The target is a type II toxin-antitoxin system RelE/ParE family toxin from Acidobacteriota, possibly a single domain of it.

Target sequence: MKQIRFDPNVPAEVRSIGQQTALQILTALHRYAETGVGSVKPLSGEFEGLLRLRVGNYRVLFDETEDTITVHRVLDRKDAYR

Starting antibody Fv, numbered sequentially along each chain: VH: QVQLQESGPGLVAPSQSLSITCTVSGFSLKSYAVNWVRQPPGKGLEWLGMIARSGKTYYNSALKSRLSISKDNSKSQVFLKMNSLHTDDTARYYCARMDLGAFDYWGQGTTLTVSS VL: DIVLTQSPASLSASVGETVTITCRASGNIDDNLAWYQQKQGKSPQLLVYSADRLGDGVPSRFSGSGSGTQYSLKINSLQPEDFGSYYCQHSDDKSITFGGGTKLEIK

Structure prediction before any mutation:
């Protein structure tokens, strides 16, 4: 399984989400790290080099190396890419 | 260059077991999940199961009781075992690498015939 | 579990025509959909992933679109090498599913 790291602001973003929804997001992220399965797309433009994992109304913005996933943001769809 | 190649017995009698090996090159089994897919003659594709980067396995629920997938990361090999074969298991068997939820590289497949 | 229904099951078309193949999911699949081409006697080859992203080396006459439960593969200006079978595929953390396939034949 790839290691998951959070940028400094991400824990606060996750804590601002209702507990059940936050668990769904973290579970989906862990699943992607383990299997590569998930609603993931490459991003373009100013977000070039990043990937987006979709979990319900939320988007997880991250990058990925051979052994590490680094999460940069966890955003509600209405706030994504702002 | 990424490659996958299946090797198996070709012909097996009913009630016996199938063992197929997928040998991979150009990528690490620690970095990518590998999936097994079969195709009966003239029919569509049927997913059999997956071995994740971690070694955890997932199976088609209809076949789960007869399937076992394992791997050896150091040998770059993935193994499919299927027990209690039926003539309905006659098919071409593929292994495929998963990336971003899709199968980006496939082996050429190996044909299994289950016949008396 | 998600069921994928492809239509049509078969399609005849001439070189130079534009065709569209559809894949309907039994529930929202959030663009987790891929398209494959399979020529007679060959392995499947990836055309589209994440609903609308072309695989490496895939000609730009192929395009994927759709969202939610409705997805399409479009082939502009058919070439002789485009005839064969096409499959959609969905994956989630519970299962991986293929559509029933669409056979594209020369008219």
């Amino acid at each position: 399984m790839k290691q998951i790291r959070f940028d400094p602001n991400v824990p606060a973003e996750v804590r601002s989400i209702g507990q059940q929804t936050a668990l769904q997001i973290l579970t989906a992220l862990h699943r992607y790290a383990e299997t590569g399965v998930g609603s993931v797309k490459p991003l373009s433009g100013e977000f070039e080099g990043l990937l987006r994992l979709r979990v319900g109304n939320y988007r997880v913005l991250f990058d990925e190396t051979e052994d590490t996933i680094t999460v940069h943001r966890v955003l509600d769809r209405k706030d994504a890419y702002r | 260059q990424v490659q996958l190649q299946e090797s198996g017995p070709g012909l097996v009698a009913p009630s016996q077991s199938l063992s197929i090996t997928c040998t991979v090159s150009g990528f690490s089994l620690k970095s990518y999940a590998v999936n097994w897919v079969r195709q009966p003659p003239g029919k569509g594709l049927e997913w059999l199961g997956m071995i994740a980067r971690s070694g955890k396995t997932y199976y088609n629920s209809a076949l789960k009781s007869r399937l076992s997938i394992s791997k050896d990361n150091s040998k770059s090999q993935v193994f499919l075992k299927m027990n209690s074969l039926h003539t309905d298991d006659t098919a071409r068997y593929y292994c495929a690498r998963m990336d971003l939820g899709a199968f980006d590289y496939w082996g050429q497949g190996t044909t299994l015939t289950v016949s008396s | 579990d998600i069921v994928l229904t492809q239509s049509p099951a078969s399609l005849s078309a001439s070189v130079g025509e534009t065709v569209t193949i559809t894949c309907r999911a039994s529930g929202n699949i959030d663009d987790n959909l891929a398209w494959y081409q399979q020529k007679q006697g060959k392995s499947p080859q990836l055309l589209v992933y994440s609903a609308d992203r072309l695989g490496d080396g895939v000609p730009s006459r192929f395009s994927g679109s759709g969202s939610g439960t409705q997805y399409s593969l479009k082939i502009n200006s058919l070439q002789p090498e485009d005839f064969g079978s096409y499959y959609c595929q969905h994956s989630d953390d519970k299962s991986i599913t293929f559509g029933g396939g669409t056979k594209l034949e020369i008219k």

Structures and outcomes here are computed rather than measured, with each effect inferred from how the modelled interfaces score against one another.

## Heavy-chain 53, light-chain 91

Heavy-chain Arg53Trp with light-chain Ser91Tyr gives a far poorer predicted binder than the starting design, which remains the reference. In CDR-H2, Arg53 forms a salt bridge with target Glu64 and hydrogen bonds to the backbone of target Tyr32, Ala33 and Glu34, although it lies near the like-charged Lys2. Ser91, in CDR-L3, only grazes target Val37. Either large ring could crowd the interface, but the mutant has no reliable pose to show this.

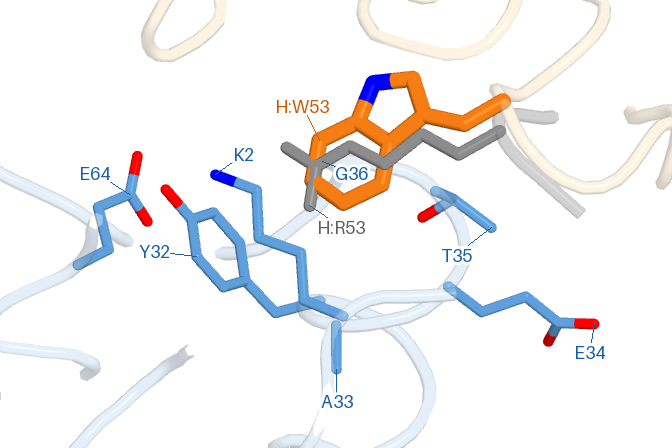
Heavy-chain Arg53Trp near target Lys2, Glu34 and Glu64, with the old side chain gray, the new one orange and target residues blue. The close-ups each come from a single predicted structure, whose polar contacts are dashed; the text counts only contacts that most of the models share.

## Light-chain 50 and 52

The CDR-L2 pair, light-chain Ser50Asp and Asp52Glu, is inferior by the score. In the reference, Ser50 hydrogen bonds to the target Val40 backbone and rests against Lys41, with which Asp52 forms a salt bridge. The mutant cannot be placed with confidence, so the cause is uncertain, but extra negative charge near that lysine is no guarantee of a gain.

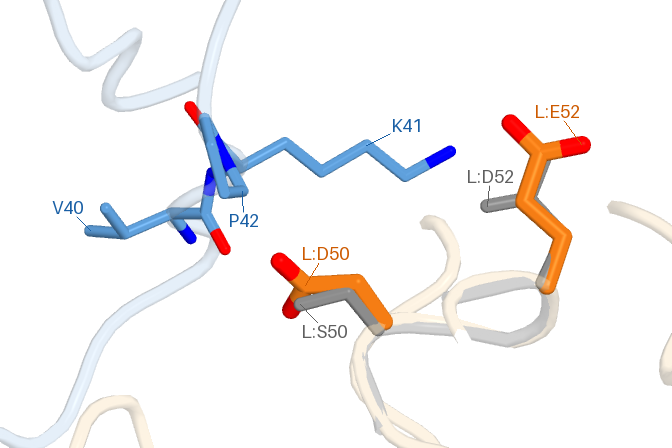
Light-chain Ser50Asp and Asp52Glu, overlaid on the reference pose beside target Val40, Lys41 and Pro42.

## Heavy-chain 58, light-chain 91

Combining heavy-chain Tyr58Leu with light-chain Ser91Asp makes a much poorer predicted binder. The Tyr58 ring in CDR-H2 lies against target Thr35. Leucine lacks that flat face, while aspartate brings a charge near the hydrophobic target Val37. Either could be costly, and no dependable pose emerges.

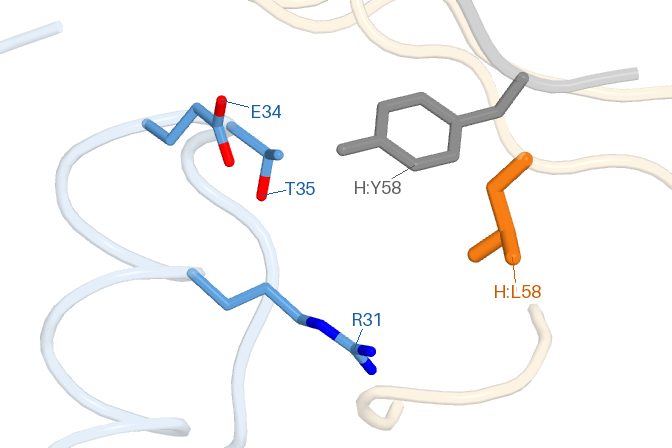
Heavy-chain Tyr58Leu with target Arg31, Glu34 and Thr35.

## Heavy-chain 30

Heavy-chain Lys30Arg leaves the score essentially unchanged and is not kept. Neither side chain at this CDR-H1 position makes a lasting contact with the target, which fits a neutral exchange of positive residues.

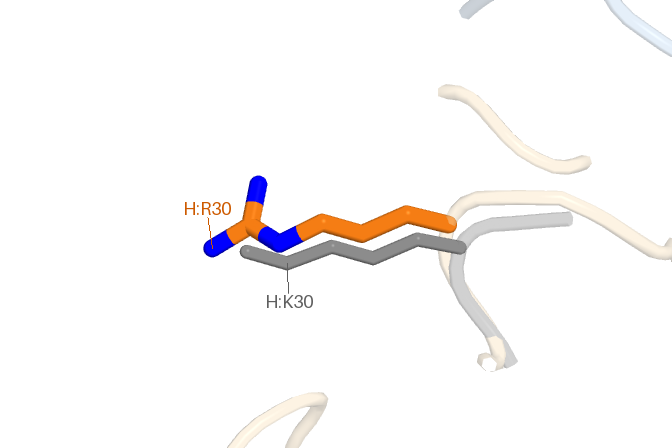
Heavy-chain Lys30Arg, with no target residue near enough to draw.

## Heavy-chain 53, light-chain 92

With heavy-chain Arg53Phe and light-chain Asp92Glu, the mutant is far inferior by the score. Phenylalanine cannot supply the arginine's salt bridge or side-chain hydrogen bonds, and Asp92 in CDR-L3 only brushes target Val37. As with tryptophan, the pose is unresolved. A ring may fit badly at 53, though both came with a second mutation.

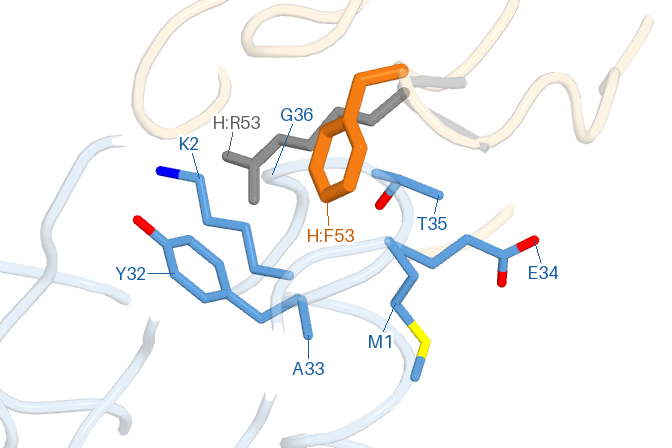
Heavy-chain Arg53Phe, overlaid on the reference pose near target Met1, Lys2 and Glu34.

## Heavy-chain 31, light-chain 30

Heavy-chain Ser31Tyr plus light-chain Asp30Glu yields a far poorer predicted binder. Ser31 in CDR-H1 hydrogen bonds to target Glu66. Asp30 in CDR-L1 forms a salt bridge with target Arg54 and a backbone hydrogen bond to Ser39. Longer side chains could upset both arrangements, but the modelled complex is too uncertain to tell.

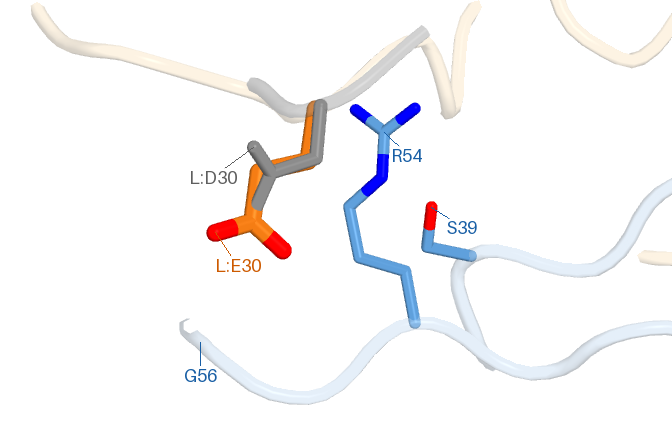
Light-chain Asp30Glu with target Ser39, Arg54 and Gly56.

## Heavy-chain 31 and 98

Pairing heavy-chain Ser31Tyr with heavy-chain Met98Ile is markedly inferior by the score. Met98 in CDR-H3 nestles against target Val37, and branched isoleucine may adapt less well than flexible methionine. There is again no trustworthy pose. The shared tyrosine is a suspect, though it is not isolated.

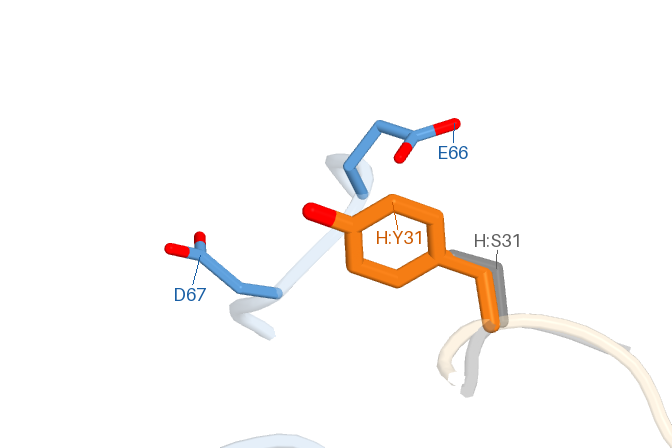
Heavy-chain Ser31Tyr, overlaid on the reference pose near target Glu66 and Asp67.

## Light-chain 32 and 50

Light-chain Asn32Thr with light-chain Ser50Gln is a better predicted binder and becomes the reference. Thr32 in CDR-L1 sits against target Ser39, as asparagine does. Gln50 keeps the hydrogen bond to the target Val40 backbone, adds one to the Gly38 backbone, and lies against Val40 as well as Lys41. A long, neutral amide plausibly reaches backbone groups that serine and aspartate cannot, although the two mutations share the credit.

Elsewhere, heavy-chain Leu100 gains contact with target Tyr32, and heavy-chain Gly101 forms a backbone-to-backbone hydrogen bond with target Gly36. Heavy-chain Ala52 loses its contact with target Thr35, and light-chain Tyr49 its contact with target Pro42.

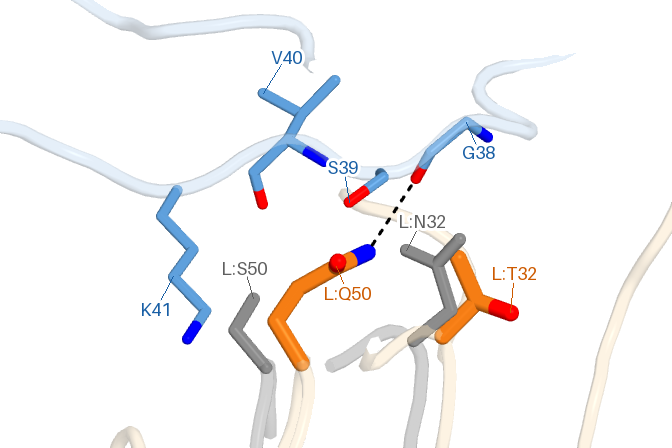
Light-chain Ser50Gln and Asn32Thr with target Gly38, Ser39, Val40 and Lys41.

## Heavy-chain 58, light-chain 52

Heavy-chain Tyr58Phe together with light-chain Asp52Gly falls far below the reference as a predicted binder. Phenylalanine keeps the ring that meets target Thr35 but drops the hydroxyl, while glycine removes a salt bridge to target Lys41. The missing charge is a plausible cause, but no convincing pose is available to support this.

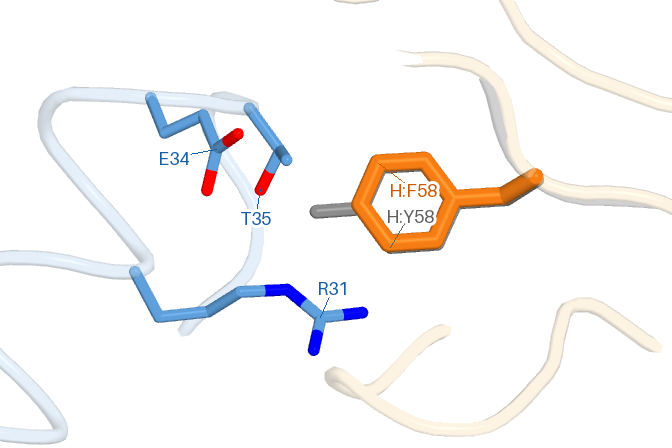
Heavy-chain Tyr58Phe, overlaid on the reference pose with target Arg31, Glu34 and Thr35.

## Heavy-chain 54, light-chain 30

The mutant with heavy-chain Ser54Leu and light-chain Asp30Glu is greatly inferior by the score. It adopts a different pose. Ser54 in CDR-H2 hydrogen bonds to target Glu34, whereas leucine has no hydroxyl and ends up against target Gly49. Glu30 holds no stable contact, giving up the aspartate's links to target Ser39 and Arg54. Retaining the charge does not retain the salt bridge in this pair.

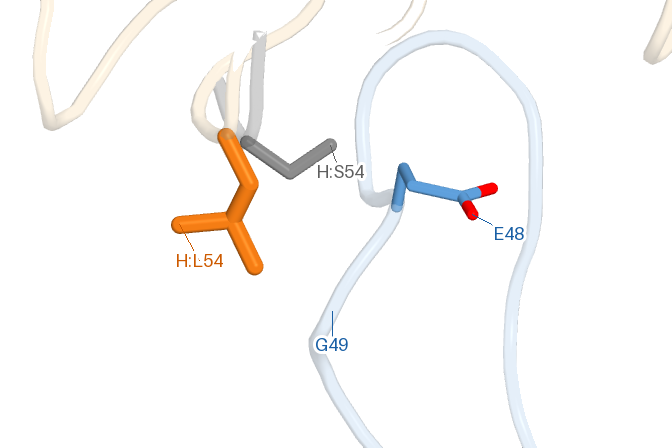
Heavy-chain Ser54Leu near target Glu48 and Gly49, with the reference binder overlaid on the mutant's pose.

## Heavy-chain 53, light-chain 92 revisited

Heavy-chain Arg53Leu with light-chain Asp92Ser produces a far better predicted binder, which takes over as the reference. Leu53 gives up the salt bridge to target Glu64 and the hydrogen bonds to Tyr32 and Ala33. It lies against target Met1, Lys2 and Glu34, and hydrogen bonds to Glu34 through its own backbone. Leucine may suit this spot by removing the positive charge near Lys2 without the bulk of a ring.

Ser92, like aspartate, scarcely reaches target Val37, though losing its charge could also contribute. Heavy-chain Ser54 adds a backbone hydrogen bond to target Glu34, heavy-chain Met98 meets target Gly36, and light-chain Arg53 gains packing against target Pro42.

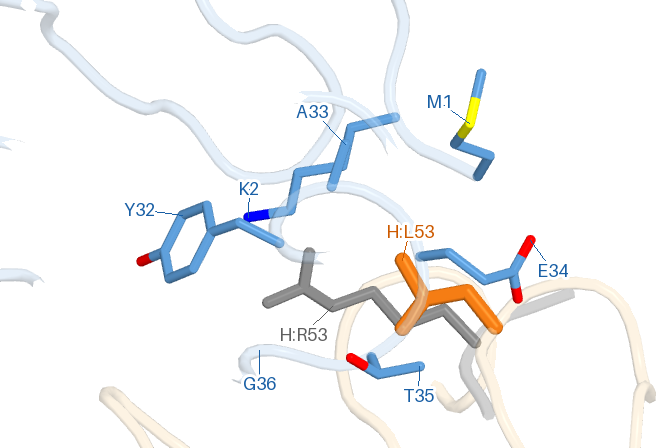
Heavy-chain Arg53Leu with target Met1, Lys2, Tyr32, Ala33 and Glu34.

## Heavy-chain 31

On its own, heavy-chain Ser31Thr is far inferior by the score. Ser31 in this reference touches target Glu66 and hydrogen bonds to its backbone. Thr31 bonds to target Asp7 instead, and the pose shifts. Heavy-chain Leu53 loses target Met1 and a hydrogen bond to Glu34, while heavy-chain Met98 loses target Gly36. One added methyl group is enough, which suggests little spare room here and fits the tyrosine results.

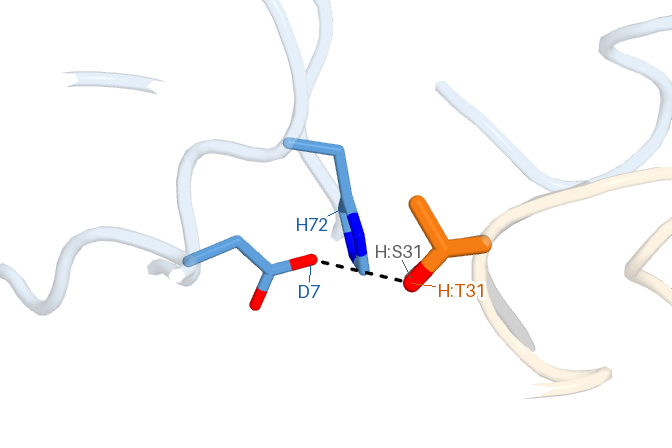
Heavy-chain Ser31Thr near target Asp7 and His72, with the reference binder overlaid on the mutant's pose.

## Heavy-chain 54, light-chain 92

A much poorer predicted binder results from heavy-chain Ser54Asn and the reversion light-chain Ser92Asp. The pose changes: Asn54 trades the serine's hydrogen bonds with target Glu34 for contact with Glu48 and Gly49, and Asp92 just skims target Tyr81. Both polar and nonpolar replacements at 54 accompany a displaced binder, hinting that small size matters, though neither is tested alone.

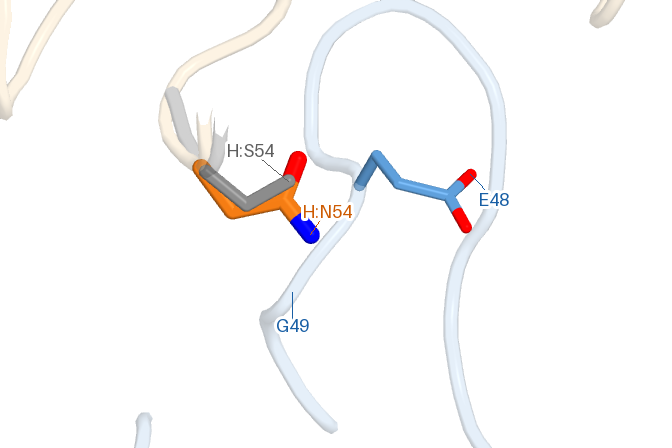
Heavy-chain Ser54Asn near target Glu48 and Gly49, with the reference binder overlaid on the mutant's pose.

## Heavy-chain 31, light-chain 91

Heavy-chain Ser31Thr alongside light-chain Ser91Leu is far inferior by the score. No credible pose is found. The threonine, which alone disrupts the contact with target Glu66, could account for the loss, so this says little about leucine near target Val37.

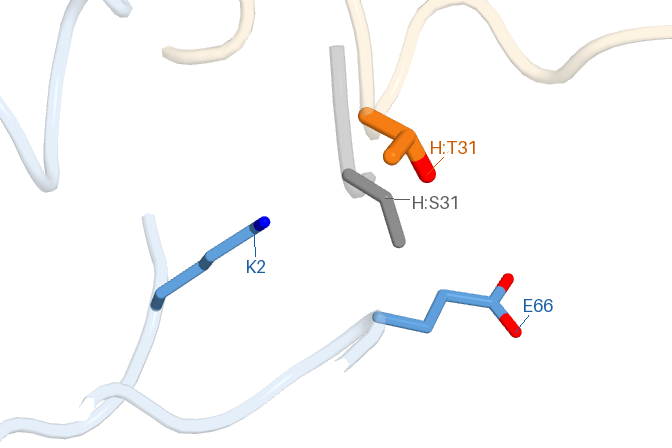
Heavy-chain Ser31Thr with target Lys2 and Glu66.

## Heavy-chain 52

Heavy-chain Ala52Gly is superior by the score and is kept. Ala52 in CDR-H2 presses against target Glu34, while glycine hardly touches it. The contacts do not explain the gain. Possibly the extra room or flexibility helps neighboring Leu53 and Ser54 settle against the target.

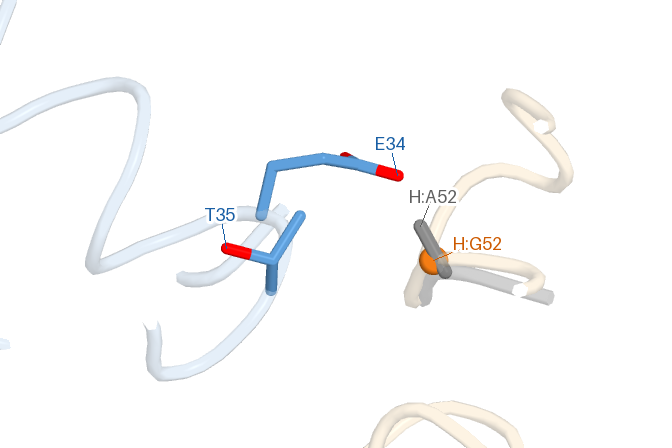
Heavy-chain Ala52Gly with target Glu34 and Thr35.

## What this target wants

The best design carries heavy-chain Ala52Gly and Arg53Leu with light-chain Asn32Thr, Ser50Gln and Asp92Ser. It is a far better predicted binder than the start, and its interface is modelled with confidence.

Final sequence: VH: QVQLQESGPGLVAPSQSLSITCTVSGFSLKSYAVNWVRQPPGKGLEWLGMIGLSGKTYYNSALKSRLSISKDNSKSQVFLKMNSLHTDDTARYYCARMDLGAFDYWGQGTTLTVSS VL: DIVLTQSPASLSASVGETVTITCRASGNIDDTLAWYQQKQGKSPQLLVYQADRLGDGVPSRFSGSGSGTQYSLKINSLQPEDFGSYYCQHSSDKSITFGGGTKLEIK

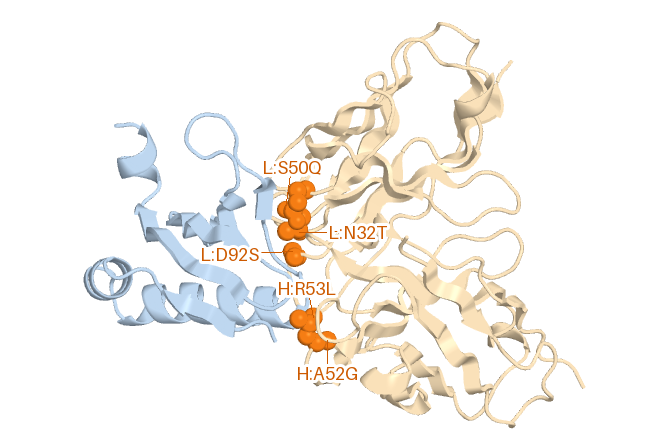
The whole final complex, with the target pale blue, the binder pale orange and side chains that differ from the start as orange spheres.

On the heavy chain, the predictions favor glycine at 52, a medium aliphatic side chain at 53 against target Met1 and Lys2, and small hydroxyl groups at 31 and 54 for target Glu66 and Glu34. Ala33, Met50 and Tyr58 cover target Thr35. In CDR-H3, Met98 and Gly101 meet target Gly36, while Leu100 offers a hydrophobic surface to target Tyr32 and Val40.

On the light chain, they favor a long neutral amide at 50 for the target Gly38 and Val40 backbone, with threonine at 32 against target Ser39 and serine at 92. Aspartates at 30, 31 and 52 answer target Arg54 and Lys41, and Asp93 pairs with target Arg31. Tyr49 and Arg53 lie against target Pro42.

The predictions argue most directly against enlarging heavy-chain Ser31. Less certainly, because these mutations only come in pairs, they disfavor rings at heavy-chain 53, larger residues at heavy-chain 54 or light-chain 91, replacing heavy-chain Tyr58 or Met98, an acid at light-chain 50, and altering light-chain Asp30 or Asp52, even to glutamate.